Substitutions in a minibinder against a RelE/ParE family toxin

The target was a type II toxin-antitoxin system RelE/ParE family toxin from Lachnospiraceae.

Target sequence: MDNFEVKLSRESIYDIADISEYIELRFGFERAEQFDDEIQDVLSELSWKFKHNRGTGIYYRGKLILKKVFKPSIIFYFVDDIEKKIYVVRVLRHERDWQKILRETTSYTFD

Starting binder: DEELRRLGRRVVEVQREYMRRKGITAADLAKPGGKLRFYLDVLAELLDEGIISLDNPRFLIAAYQRIRAFVFEEIERYREERRRRQ

The predicted pose of the binder on its target:
Amino acid sequence: MDNFEVKLSRESIYDIADISEYIELRFGFERAEQFDDEIQDVLSELSWKFKHNRGTGIYYRGKLILKKVFKPSIIFYFVDDIEKKIYVVRVLRHERDWQKILRETTSYTFD
Amino acid sequence: DEELRRLGRRVVEVQREYMRRKGITAADLAKPGGKLRFYLDVLAELLDEGIISLDNPRFLIAAYQRIRAFVFEEIERYREERRRRQ
């Protein structure tokens, strides 16, 4: 059984760090550590449970961006079925204007 | 896991070298916004040097957790020293 390989953009790991630091400042070190552990579990799950998440209606280089809700955040990714890879483009808090952010982004850093 | 422990030691080395090179102090880290800039800059350094990879989310998040732990200890040490002088 092949799980798809999950790759994070630099933008998405920076997004995670931003959210985690916000949690640390507001709720303390231990709560931020818990968030980091939780999102690691969600990303691991995504490797095999990615097909039934909703589309955003936004495309990146011909591929539909999908969203996985992980409150208060949303994980945005697209799938390459040929390479069997999942590319996480952003991790954004749900109250942000993620539609505008995704529509205006011309590239993501995967190197 | 031994590989994760090795990563942790490497991350600490990179952080100390980065602080030395940029003249970053514990007082800088304790200021509003100082921690986040440091986290992002160190993560970028680790990626540029190939110490962590975007293909390995587990190690990326583990590296970030190590950066936070290091910064937490630096700030606590700094605050303890300030209390002693006052």

All structures and outcomes described here were predicted by computation, and none was measured in an experiment.

Candidate 1. I75V left the modelled interface essentially unchanged. Position 75 lay in the binder's fourth helix, where neither isoleucine nor the smaller valine made a lasting contact with the target, so the lost methyl group probably had little to contribute. The starting design remained the reference.

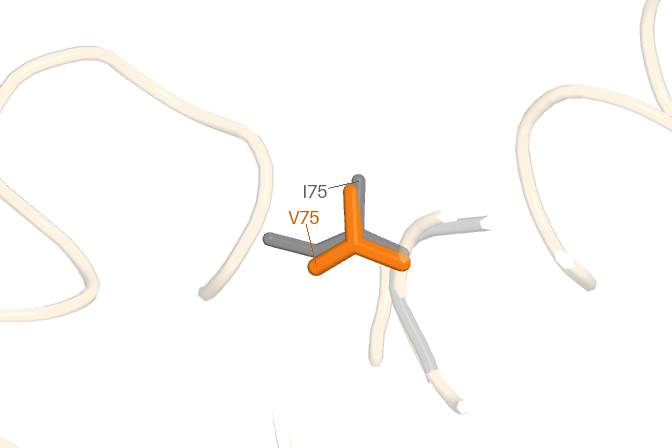
I75V, with no target residue near enough to draw; the close-ups show old side chains in gray, new ones in orange and target residues in blue. In every panel, a dashed line is a polar contact in that particular model; the text counts only contacts that most of the models share.

Candidate 2. F72Y gave a predicted gain. The phenylalanine, in helix 4, had rested against target F29. Tyrosine kept that aromatic contact and also reached target E24, lying against it and forming a hydrogen bond. The added hydroxyl plausibly suited a spot where a hydrophobic ring and a carboxylate sat side by side. This candidate became the reference.

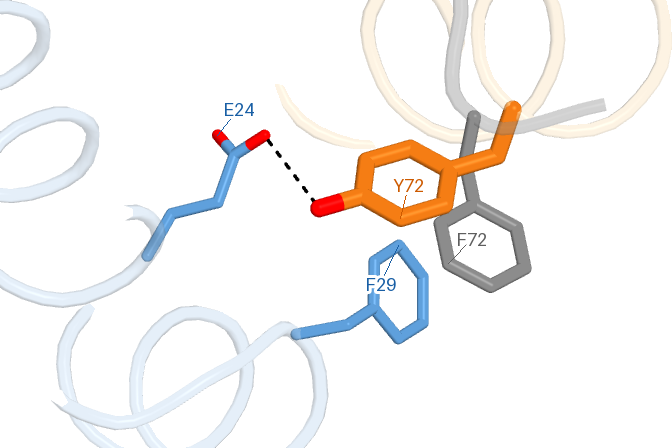
F72Y with target E24 and F29.

Candidate 3. R68M was strongly disfavored by the calculation. From helix 4, the arginine had formed salt bridges with target E24, E33 and D36, hydrogen-bonded to S20, and lain against F29 and A32. Methionine offered a long, flexible chain but no charge or hydrogen-bond donor, which probably left this acidic patch without a partner. The variant could not be placed reliably on the target, and R68 was kept.

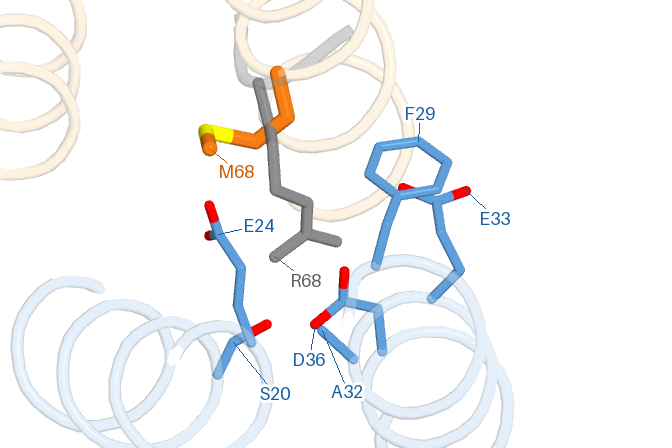
R68M laid onto the earlier design's pose, among target S20, E24, F29, A32, E33 and D36.

Candidate 4. K35L+L47F+D48I+D55N produced a large predicted loss. In the reference's helix 3, K35 had only grazed target E24, while L47 lay against target R10 and D48 formed a salt bridge with it. D55, in the following loop, had paired with target K7. Removing the carboxylates that faced these basic residues may have been costly, but no dependable binding arrangement emerged and the substitutions could not be judged separately. None was retained.

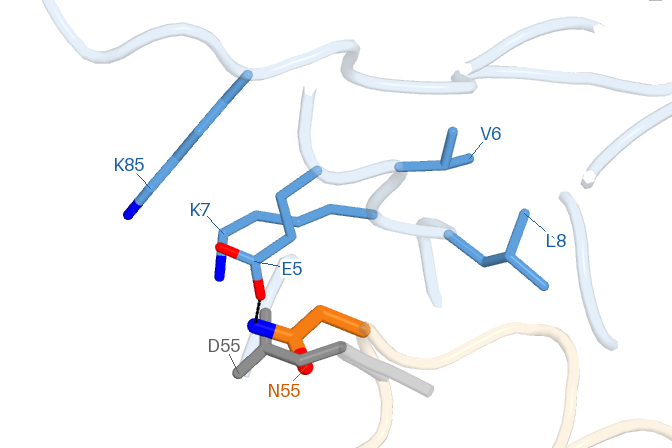
D55N with target E5, V6, K7, L8 and K85.

Candidate 5. With L40I+A44D, the modelled interface improved. Both positions were in helix 3, and isoleucine at 40 touched target Y14 as leucine had. Alanine at 44 had hardly reached target R10 and Y14, whereas aspartate formed a salt bridge with R10 and both contacted and hydrogen-bonded to Y14. These polar contacts were a plausible source of the gain, although neither substitution was tested alone. Binder R68 lost its bridge to target E24. Both substitutions joined F72Y in the new reference.

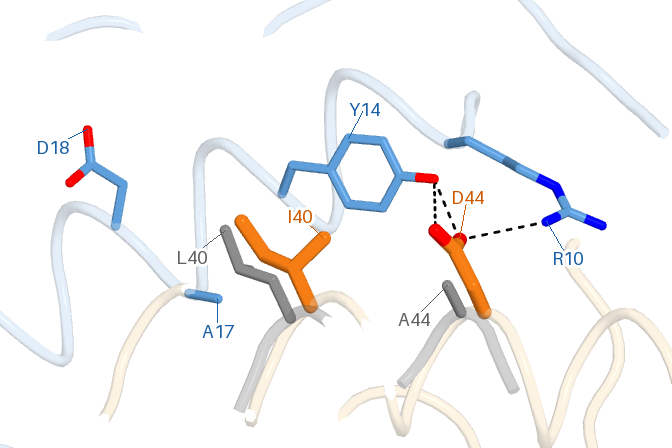
L40I+A44D with target R10, Y14, A17 and D18.

Candidate 6. I40Q+D44R+D48E+R68K was predicted to diminish binding sharply. The glutamine still met target Y14, but arginine at 44 brought a positive charge near target R10 and gave up the aspartate's bonds. Glutamate at 48, despite keeping its charge, no longer bridged to R10. Lysine at 68 held on to target S20, F29 and D36 but lost E24 and A32. Weakening at both the basic and acidic patches could explain the result, and the reference stood.

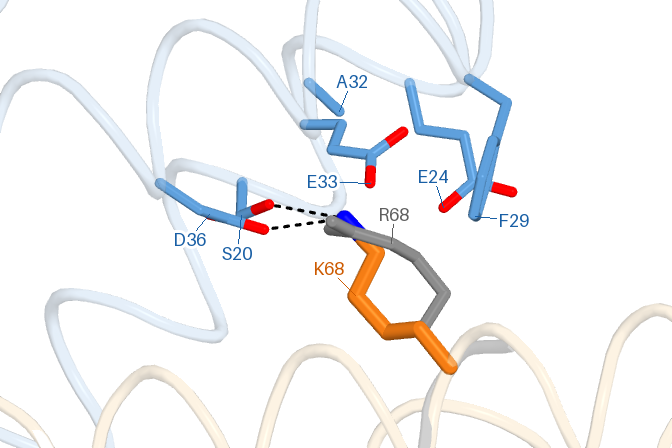
R68K with target S20, E24, F29, A32, E33 and D36.

Candidate 7. The calculation disfavored I40R+D55N. Arginine at 40 stayed against target Y14 and added a salt bridge to D18, but nearby binder L36 lost its contacts with target D18 and E21. In the loop, asparagine replaced the salt bridge to target K7 with a hydrogen bond. The new ion pair apparently did not make up for the lost one and the looser packing along helix 3. The pair was dropped.

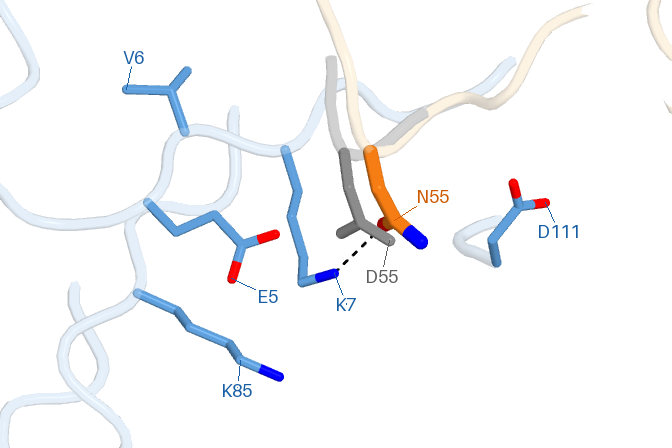
D55N with target E5, V6, K7, K85 and D111.

Candidate 8. I61Y made the modelled interface deteriorate severely. The isoleucine, early in helix 4, had sat against target D36 and Q40; tyrosine left D36 and contacted target Q40 and L43. Meanwhile binder L54 lost its contacts with target K7 and L8, including the backbone hydrogen bond to L8. The larger ring may have pushed the binder's loop away from that target strand. I61 was retained.

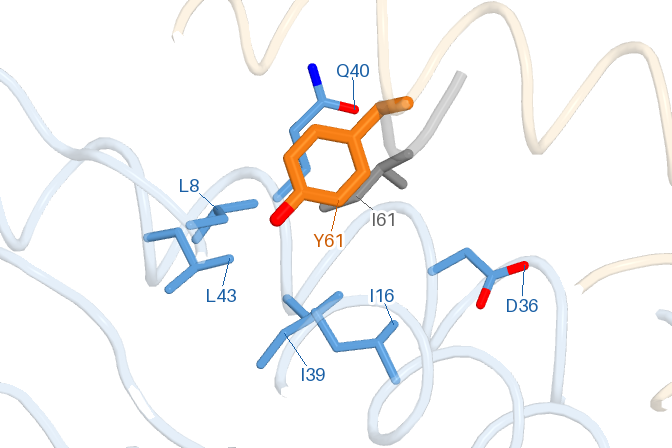
I61Y with target L8, I16, D36, I39, Q40 and L43.

Candidate 9. K35M led to a predicted loss. In this reference the helix 3 lysine formed a salt bridge with target E24, and methionine traded it for contacts with target E21 and L25. The bridge between binder D55 and target K7 also disappeared, as did the contact of binder P57 with target V6. A positive charge seemed to suit this acidic edge better than extra hydrophobic surface, and the lysine stayed.

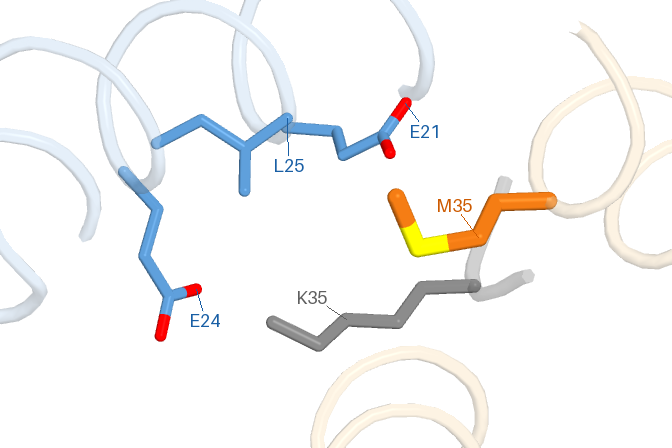
K35M with target E21, E24 and L25.

Candidate 10. L60K+A69I was heavily disfavored in the calculation, which found no convincing placement for the binder. Both sites were in helix 4, where L60 had touched target L8 and A69 had only brushed target F29. Lysine may have put a charge into the hydrophobic region around target L8 and I13, or isoleucine may have crowded F29. The two possibilities were not separated, and the reference was unchanged.

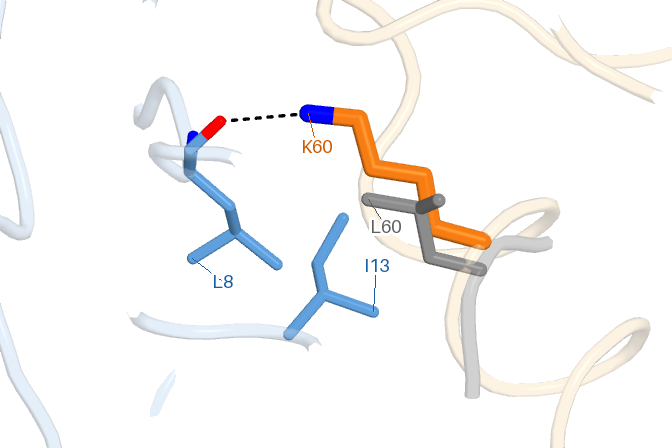
L60K with target L8 and I13.

Candidate 11. For L43F, the predicted loss was large. The helix 3 leucine had scarcely reached target I13, and phenylalanine made fuller contact with it. However, binder L36 lost its contact with target E21, D44 no longer lay against target Y14, and Y64 lost its hydrogen bond to the backbone of target A17. The ring probably filled one gap at the cost of unsettling both binding helices. It was not carried forward.

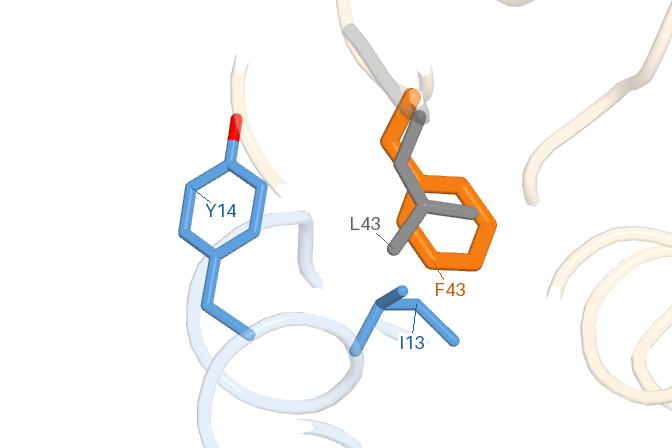
L43F with target I13 and Y14.

Candidate 12. D44A+R68Q was predicted to diminish binding greatly, leaving no reliable model of the complex. Alanine removed the groups that had bonded to target R10 and Y14, and glutamine removed the charge that had paired with target D36. Earlier designs had been placed on the target with alanine at 44, whereas R68M alone had been enough to prevent this, so R68Q was the likelier main cause. Neither was kept.

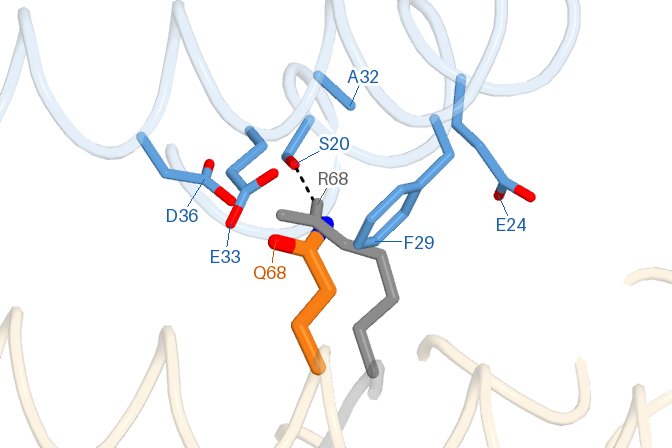
R68Q with target S20, E24, F29, A32, E33 and D36.

Candidate 13. Under L54I+Y64R, the modelled interface deteriorated. Isoleucine in the loop preserved the backbone hydrogen bond to target L8 and the contacts with F110 and D111, but lost leucine's packing against K7, L8 and R10. In helix 4, arginine gave up tyrosine's hydrogen bond to the backbone of target A17, while gaining one to S20 and a salt bridge to D36. The poorer fit of a beta-branched side chain in the loop may have outweighed those additions, though Y64R could also have contributed. The reference stood.

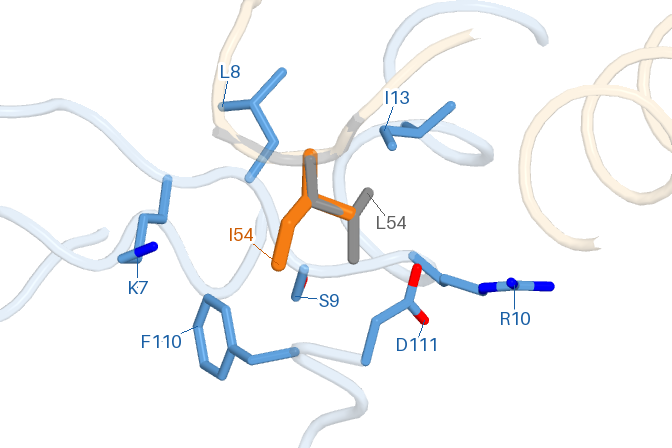
L54I with target K7, L8, S9, R10, I13, F110 and D111.

Candidate 14. L43R+R58K+Q65G+A69M brought a steep predicted loss, and the binder's position became uncertain. Binder R58 had contacted target Q40, and Q65 had lain against target D36 and hydrogen-bonded to D37; binder L43 and A69 had been marginal contacts. Arginine beside the hydrophobic target I13 and a flexible glycine in the middle of helix 4 were both plausible liabilities, but neither was isolated. The set was discarded.

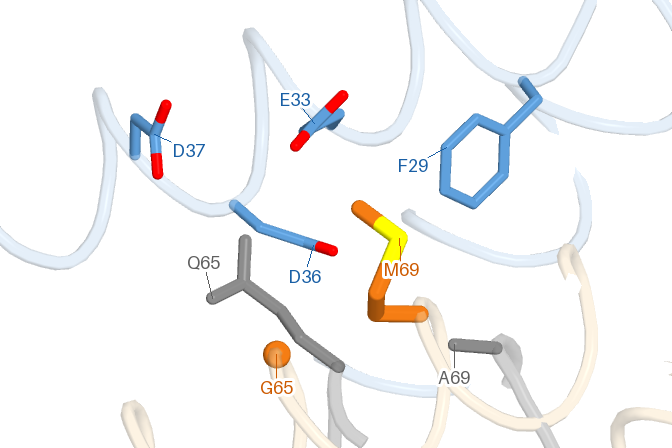
Q65G+A69M with target F29, E33, D36 and D37.

Candidate 15. The calculation strongly disfavored D44Q+L47Q and gave no trustworthy binding arrangement. Both helix 3 residues had engaged target R10, D44 through a salt bridge and L47 through nonpolar contact. The glutamines removed the charge and the hydrophobic surface together. Since earlier designs had managed without a charge at 44, losing the leucine may have mattered more. The reference was retained.

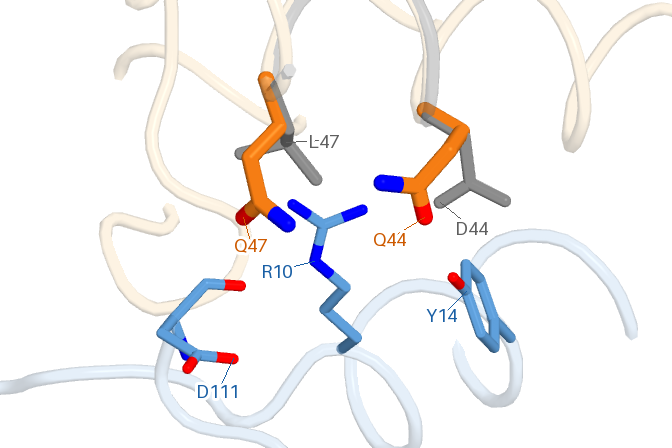
D44Q+L47Q laid onto the earlier design's pose, with target R10, Y14 and D111.

Candidate 16. V14I+I40R+Y64I+Q65H caused a marked deterioration of the modelled interface. Binder position 14, in helix 1, made no persistent target contact before or after, and arginine at 40 again bridged to target D18. Isoleucine at 64 touched target I16 and A17 but gave up tyrosine's contacts with S20 and D36 and its hydrogen bond to A17. Histidine at 65 bonded to target E33 in place of D37 and also left D36. Helix 4 may thus have been less well seated, although the contacts did not single out a cause. Nothing was carried forward.

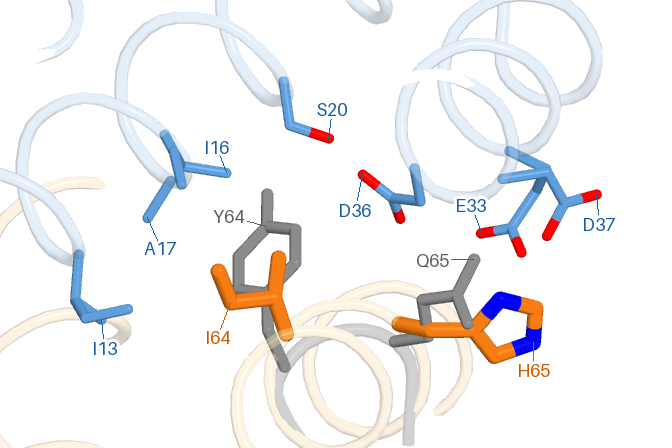
Y64I+Q65H with target I13, I16, A17, S20, E33, D36 and D37.

Candidate 17. L43F+L47Y was predicted to weaken binding substantially. It put aromatic rings on successive turns of helix 3, where the leucines had faced target I13 and R10, and no credible complex resulted. Crowding was a reasonable explanation, but L43F alone had already produced a large loss, so the tyrosine's share was unknown. Both leucines stayed.

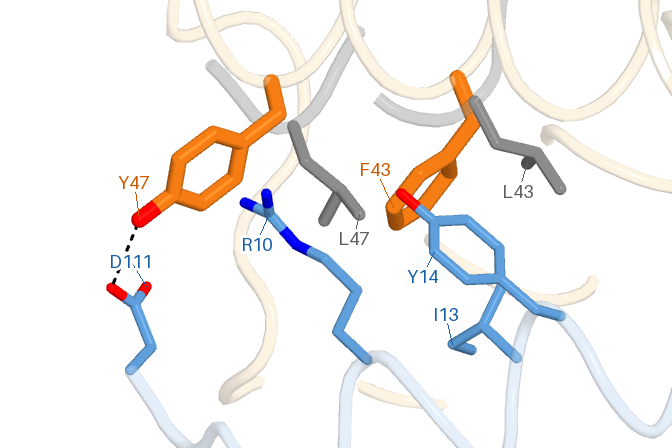
L43F+L47Y with target R10, I13, Y14 and D111.

Candidate 18. A large predicted loss followed D55Y+R58H+L60G+Q65W, with the binder's placement again unresolved. The substitutions replaced side chains that had engaged target K7, Q40, L8 and D36/D37, respectively. The missing salt bridge to K7, a glycine in helix 4 and the bulk of the new rings could each have contributed. The reference did not change.

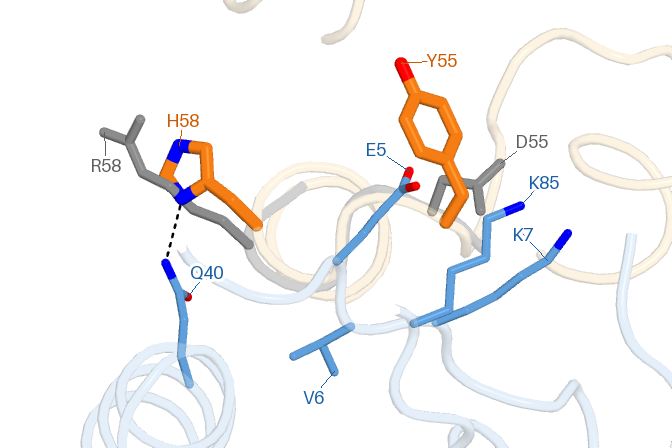
D55Y+R58H with target E5, V6, K7, Q40 and K85.

Candidate 19. D44E+L60A+Y64L+Q65K was predicted to boost binding. Lysine at 65 kept the contact with target D36 and turned the hydrogen bond to D37 into a salt bridge. Alanine at 60 touched target I13 instead of L8, and leucine at 64 retained only the contact with target A17. Glutamate at 44 made just glancing contact with target R10 and Y14, so the aspartate's bonds were dispensable in this setting. Binder L54 gained target I13 while leaving K7, F110 and D111, and binder R68 regained its bridge to target E24. Smaller side chains at 60 and 64 may have let helix 4 settle better while the lysine matched the acidic surface, but no substitution could be credited individually. The whole set was adopted.

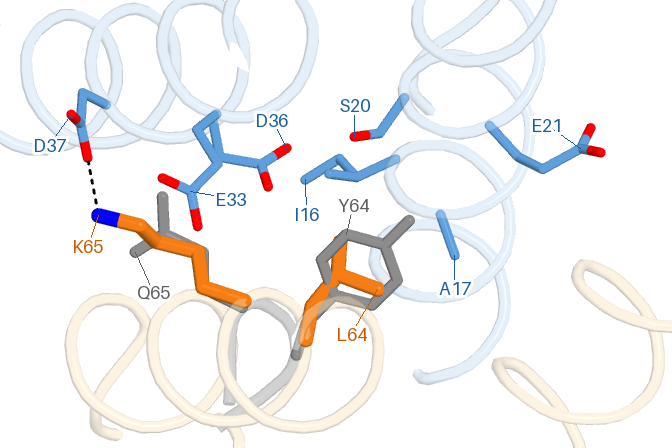
Y64L+Q65K with target I16, A17, S20, E21, E33, D36 and D37.

Candidate 19 was the best design overall, differing from the start by L40I+A44E+L60A+Y64L+Q65K+F72Y. Its interface was modelled with confidence, and its predicted gain over the starting design was large.

Final binder: DEELRRLGRRVVEVQREYMRRKGITAADLAKPGGKLRFYIDVLEELLDEGIISLDNPRFAIAALKRIRAFVYEEIERYREERRRRQ

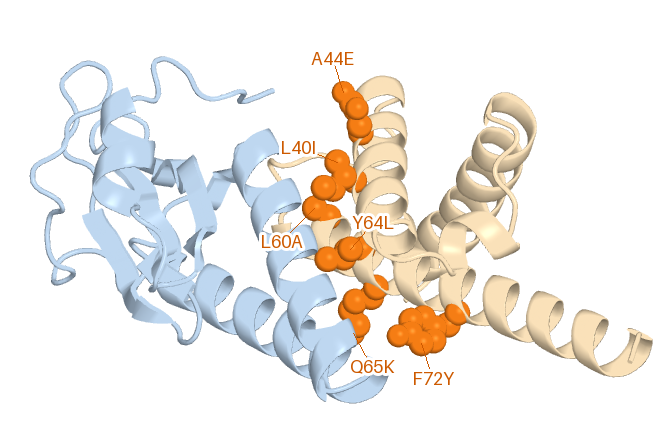
The whole final complex, with the target in pale blue, the binder in pale orange and side chains that differ from the start as orange spheres.

The predictions favored a binder with complementary charges on either side of a compact hydrophobic middle. On the target's acidic side, they favored binder R68 against E24 and D36, binder K35 against E24, and binder Y72 spanning E24 and F29. Every candidate that replaced R68 suffered a large predicted loss, although only methionine was tested alone. Binder K65 against target D37 fitted the same pattern. On the basic side, the best design kept binder D48 and D55 paired with target R10 and K7, with L47 also against R10. Position 44 was acidic in both improved designs that changed it, but did not need a salt bridge.

In the middle, the predictions favored binder L54 with its backbone hydrogen bond to target L8, and small or medium aliphatic side chains at binder positions 40, 43, 60, 61 and 64, facing target I13, Y14, A17 and the D36 to Q40 stretch. The clearest things to avoid were aromatic bulk at binder 43 or 61 and loss of the positive charge at 35 or 68. A new contact was not enough for a predicted gain when it came at the expense of existing ones.